Mutating an antibody Fv against GlpE

The starting design is an antibody Fv modelled against the thiosulfate sulfurtransferase GlpE from Coxiella burnetii. Its VH loops rest largely on target helices, while the first VL loop reaches a neighbouring target loop. Every structure and effect on binding here is a computed guess, presumably a reasonable one, and none has been measured.

Target sequence: MMYKQISHLEAWELVKKRDIVIADVRDQDSYEEEHIANALHLSMAKLQEYSEKADKEKPVLVYCYHGISSQSVAQHLVEQGFKEVYSLIGGFETWKAHHPTSDANKN

Starting design: VH: EVQLVQSGAEVKKPGASVKVSCKASGYTFTASTIHWVRQAPGQGLEWIGGINLKYDKIIYRRKFQGRVTMTADTSTSTVYMELSSLRSEDTAVYYCARQGPFYILYWGQGTLVTVSS VL: DVQVTQSPSSLSASVGDRVTITCRSSQSIDPRDDGNSLSWYLHKPGKAPQLLIYEISNRASGVPDRFSGSGSGTDFTLTISSLQPEDFATYYCMQVLGGRLTFGQGTKVEIK

Numbering runs sequentially along each chain. In CDR-H3, VH P101, F102 and I104 gather around target M44. VH T28 and R98 engage target E79, while VL R32 pairs with target E33 and VL D34 hydrogen-bonds to the target backbone from H66 to I68. Each mutant is made from, and compared with, the best design so far, called the working design.

1. What happens when VH takes A to G at position 31, N to D at position 52 and Q to E at position 99? VH A31 rests against target M2 and Q75, and the other two have no steady contact. Result: The combination is expected to help and becomes the working design. VH G31 only grazes target Q75, and VH D52 and E99 stay out of steady contact. The contacts do not explain the gain, and no single mutation can take the credit.

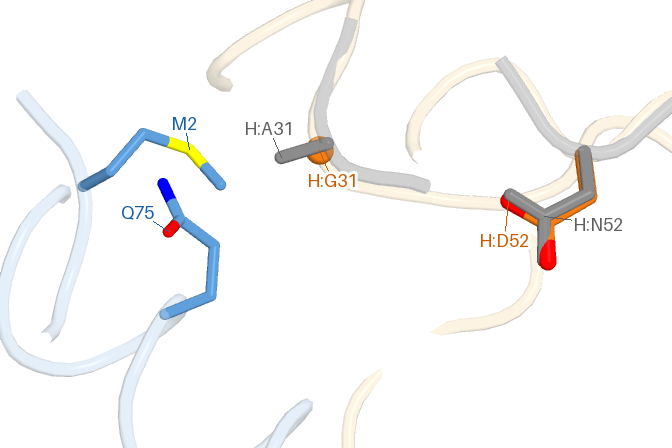
VH A to G at position 31 and N to D at position 52, with target M2 and Q75; old side chains are gray, new ones orange and target residues blue. These views use one predicted model apiece and draw its polar contacts as dashes; the text goes by what most predictions agree on, which may be fewer bonds.

2. What if VH goes back from D to N at position 52, which has no steady target partner? Result: The calculation disfavors this, so VH D52 stays. The asparagine finds no partner either. Elsewhere, VH T28 loses its hydrogen bonds to target Q75 and E79, while VH S32 bonds to target E79 and VH K54 to the backbone of target Y3. The effect is presumably indirect.

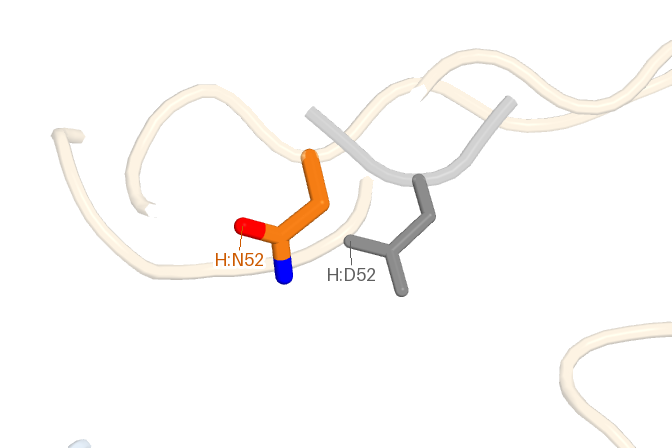
VH D to N at position 52, with no target residue close enough to draw.

3. How about reverting E to Q at VH position 99, also out of steady contact? Result: Predicted affinity is about the same, and VH E99 stays. The glutamine makes no steady contact, so the charge here seems to matter little by itself.

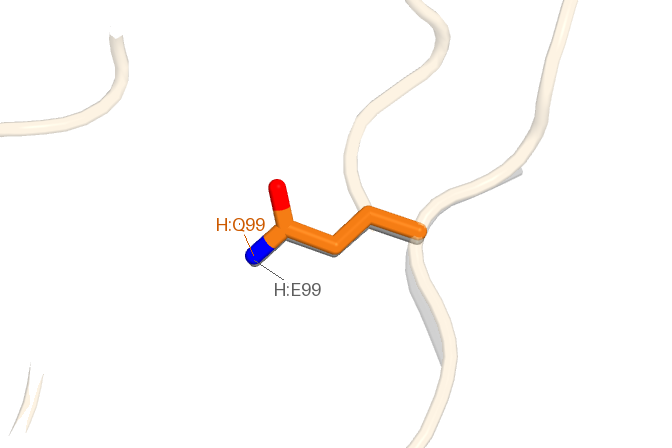
VH E to Q at position 99, with no target residue close enough to draw.

4. What follows from Y to K at VH position 27, F to T at VH position 102 and D to T at VL position 34? VH Y27 brushes target E79, VH F102 lies against target V25, S43, M44 and V73, and VL D34 bonds to the target backbone from H66 to S69. Result: This mutant is expected to reduce affinity greatly and is dropped. It cannot be placed reliably on the target. Losing the aromatic ring or the carboxylate is a plausible cause, but the mutations cannot be separated.

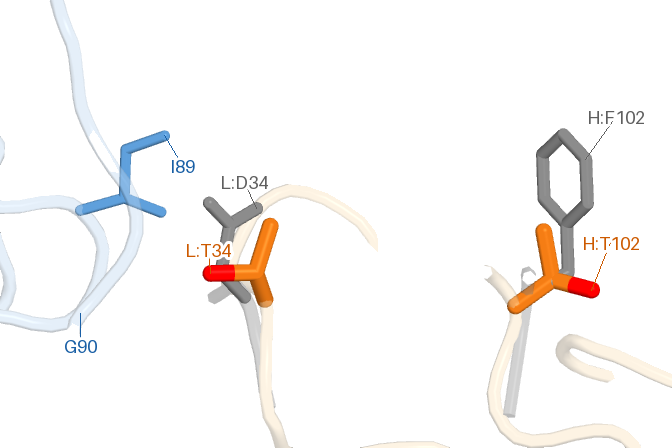
VL D to T at position 34 and VH F to T at position 102, with the old binder overlaid on the new pose and target I89 and G90 drawn.

5. VH Y55 hydrogen-bonds to target Q71. What does Y to R at position 55 do? Result: The calculation has no real preference, and the tyrosine stays. Arginine also bonds to target Q71, which suggests that either polar tip can fill this role.

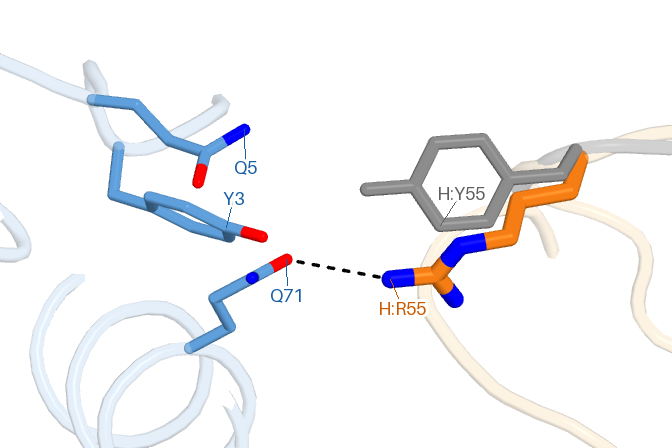
VH Y to R at position 55, with target Y3, Q5 and Q71.

6. VL P31 just reaches target Y65. How does P to K at position 31 fare? Result: Little change is expected, and the mutation is not kept. The lysine lies against target D27 and forms a salt bridge with it, while VH Y103 loses its bond to target S69. These may offset each other, and surface salt bridges often gain little over contact with water.

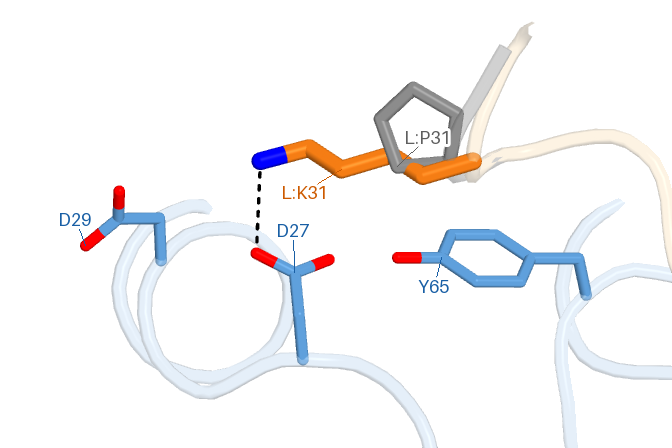
VL P to K at position 31, with target D27, D29 and Y65.

7. And P to I at VL position 31, replacing the same proline beside target Y65? Result: This is expected to help slightly and joins the working design. Isoleucine leans on target D27, and VL D34 gains a hydrogen bond to target S69. Since lysine also reached target D27, the small benefit may come from how the loop settles.

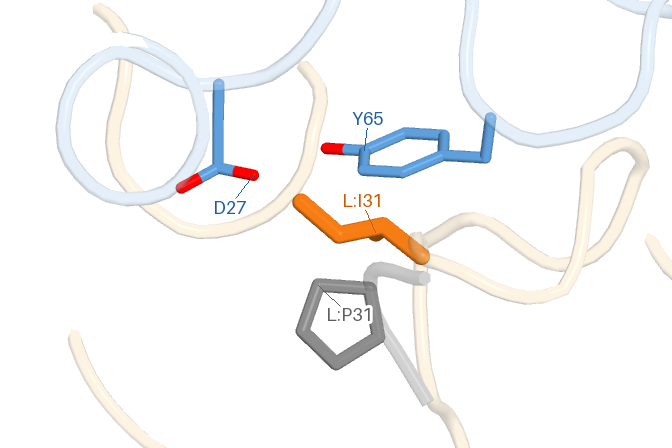
VL P to I at position 31, with target D27 and Y65.

8. What if VH takes Y to K at position 27, G to H at position 100 and F to S at position 102? The first two residues skim target E79 and S72 respectively, while VH F102 covers the patch around target M44. Result: The calculation strongly disfavors the mutant, which is discarded. No trustworthy arrangement of the complex emerges. Serine may leave the nonpolar patch uncovered and histidine may crowd the loop, though neither is tested alone.

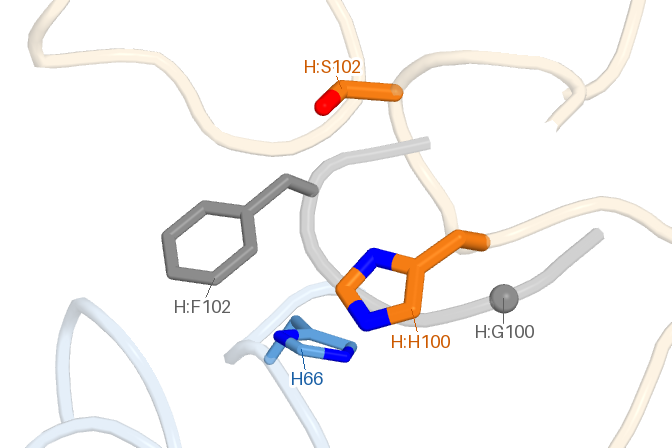
VH F to S at position 102 and G to H at position 100, with the old binder overlaid on the new pose and target H66 drawn.

9. VH G31 now has no steady contact. What comes of G to A at position 31? Result: It is expected neither to help nor to hurt, so glycine stays. Alanine again meets target M2 and Q75, contacts that are apparently worth little overall.

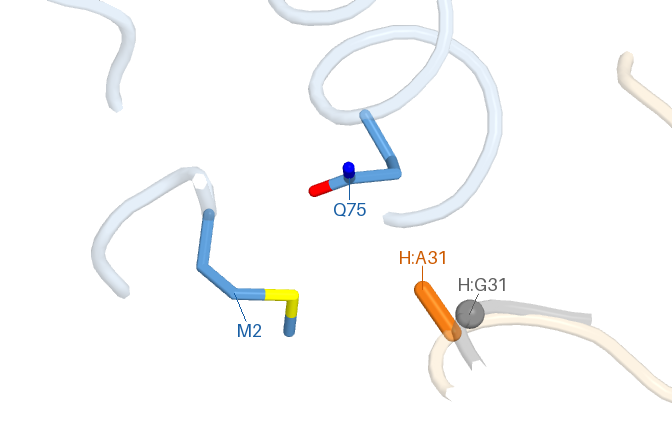
VH G to A at position 31, with target M2 and Q75.

10. What about E to Q at VH position 99, with I to P at VL position 31 and R to D at VL position 32? VH E99 has no steady partner, and VL I31 touches target D27. VL R32 forms a salt bridge with target E33, bonds to target S30 and H66, and lies along target Y65. Result: A large loss of affinity is expected, and the working design stands. The mutant's position on the target is uncertain. An aspartate facing acidic target residues is a likely culprit, since the other two positions made little difference when varied singly, but this mutant does not isolate it.

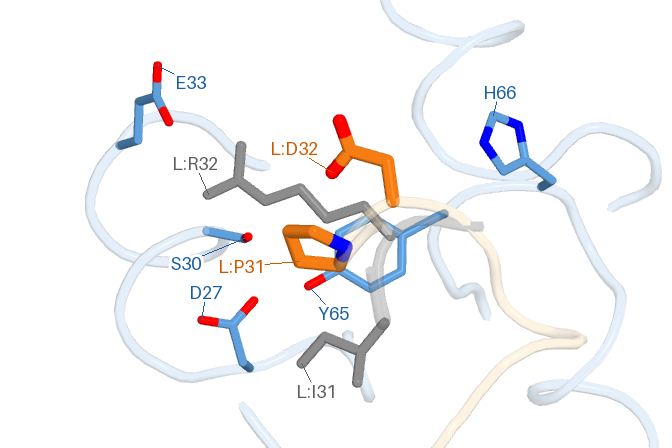
VL R to D at position 32 and I to P at position 31, with target D27, S30, E33, Y65 and H66.

11. VH Y103 touches and hydrogen-bonds to target S69. What is the effect of Y to N at position 103? Result: The mutation is expected to hurt and is left out. Asparagine makes no steady contact, and VH P101 loses touch with target M44 and V73, although VL gains some polar contacts. The tyrosine probably supplies both reach and support for CDR-H3.

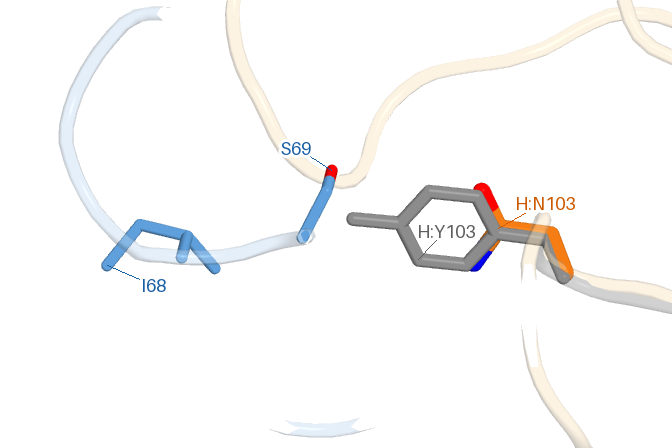
VH Y to N at position 103, with target I68 and S69.

12. How do T to N at VH position 28, F to L at VH position 102 and D to V at VL position 34 work together? VH T28 bonds to target Q75 and E79, VH F102 sits by target M44, and VL D34 bonds to target H66 through S69. Result: They are expected to hurt greatly, and none is kept. The model finds no dependable placement. Valine's side chain cannot accept hydrogen bonds, and leucine is nonpolar but lacks the broad ring. Either may contribute, as may the asparagine.

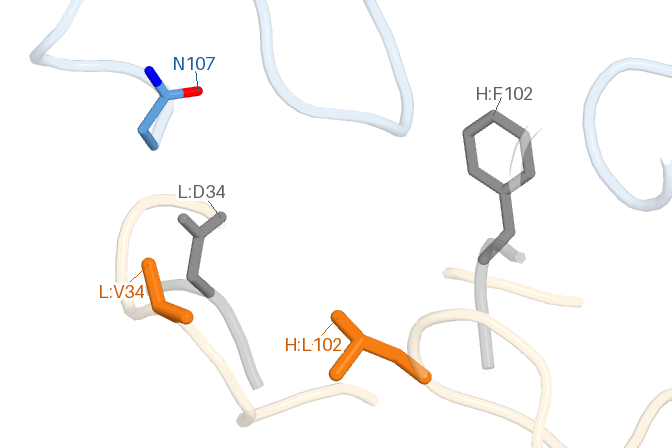
VL D to V at position 34 and VH F to L at position 102, with the old binder overlaid on the new pose and target N107 drawn.

13. VL R32 contacts target S30, E33, Y65 and H66. What does R to E at position 32 do alone? Result: It is expected to reduce affinity, so arginine stays. Glutamate keeps the contacts with target Y65 and H66, loses those with S30 and E33, and sits near the negative target E93. VH T28 also loses its hydrogen bonds. Trading charge attraction for repulsion is the likely reason.

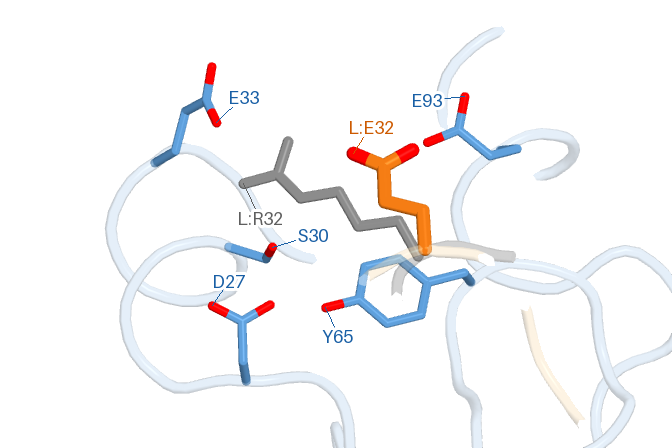
VL R to E at position 32, with target D27, S30, E33, Y65 and E93.

14. With VL I31 now present, what does D to N at VH position 52 do? The aspartate still has no steady contact. Result: This time the calculation slightly favors it, and VH N52 enters the working design. It makes no steady contact itself, but VH K54 bonds to the backbone of target Y3, and VH Y55 to target Y3 and Q5. VH T28 loses the same bonds as in mutant 2. The new VH Y55 bonds may tip the balance, but the opposite outcomes show no consistent preference at this position.

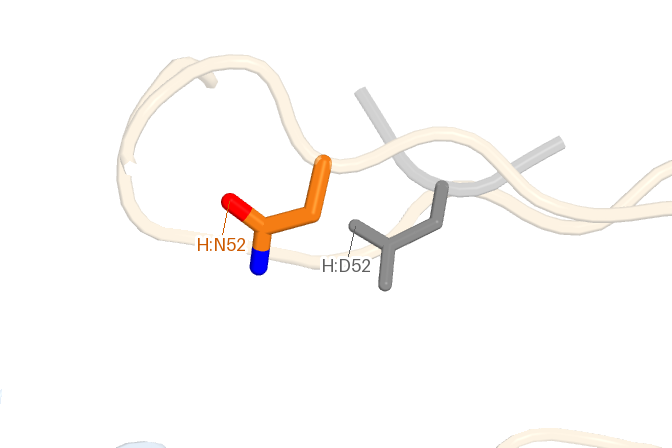
VH D to N at position 52, with no target residue near enough to show.

15. VH L105 has no steady target contact. What happens with L to F at position 105? Result: The mutation is expected to enhance affinity and is kept. The new ring also lacks a steady target partner, but VH F102 gains contact with target V73, while VL Y54 loses touch with target M44. The larger side chain may help position CDR-H3.

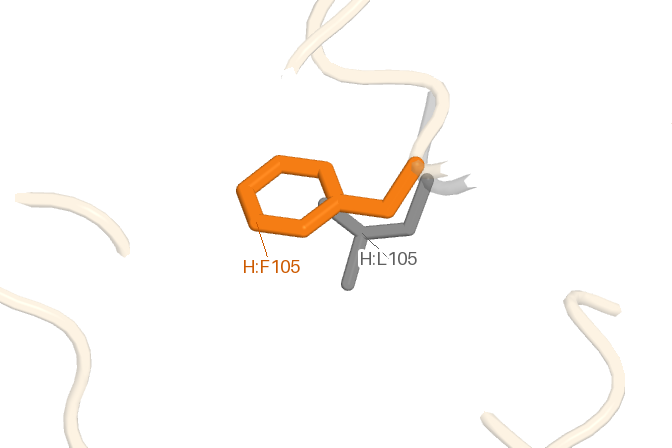
VH L to F at position 105, with no target residue close enough to draw.

Mutant 15 is the best design overall, and the calculation strongly favors it over the start. It carries VH G31, E99 and F105 and VL I31, with VH position 52 back at its original asparagine. Its interface is predicted with confidence.

Final design: VH: EVQLVQSGAEVKKPGASVKVSCKASGYTFTGSTIHWVRQAPGQGLEWIGGINLKYDKIIYRRKFQGRVTMTADTSTSTVYMELSSLRSEDTAVYYCAREGPFYIFYWGQGTLVTVSS VL: DVQVTQSPSSLSASVGDRVTITCRSSQSIDIRDDGNSLSWYLHKPGKAPQLLIYEISNRASGVPDRFSGSGSGTDFTLTISSLQPEDFATYYCMQVLGGRLTFGQGTKVEIK

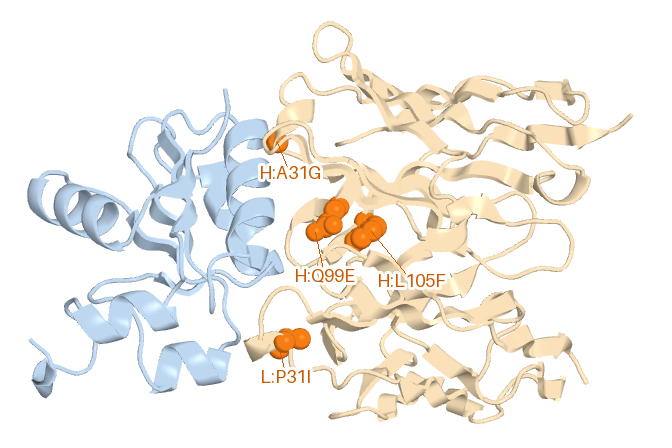
The whole final complex, with the target pale blue, the binder pale orange and side chains that differ from the start as orange spheres.

The predictions favor a nonpolar CDR-H3 tip, VH P101, F102 and I104, over the patch around target V25, M44 and V73, with a tyrosine at VH position 103 reaching target S69. Beside it, they favor a hydrogen-bond acceptor, VL D34, facing the target backbone from H66 to S69. The case for VH F102 and VL D34 rests on their contacts and on combined mutations. A positive VL R32 suits the acidic area around target D27 and E33, and VH R98, never varied, pairs with target E79.

Phenylalanine at VH position 105 is expected to help, as is, slightly, isoleucine at VL position 31. VH positions 31, 55 and 99 tolerate the alternatives tried. The predictions argue against an acid at VL position 32, shortening VH Y103 to asparagine, and combinations that remove the VH F102 ring.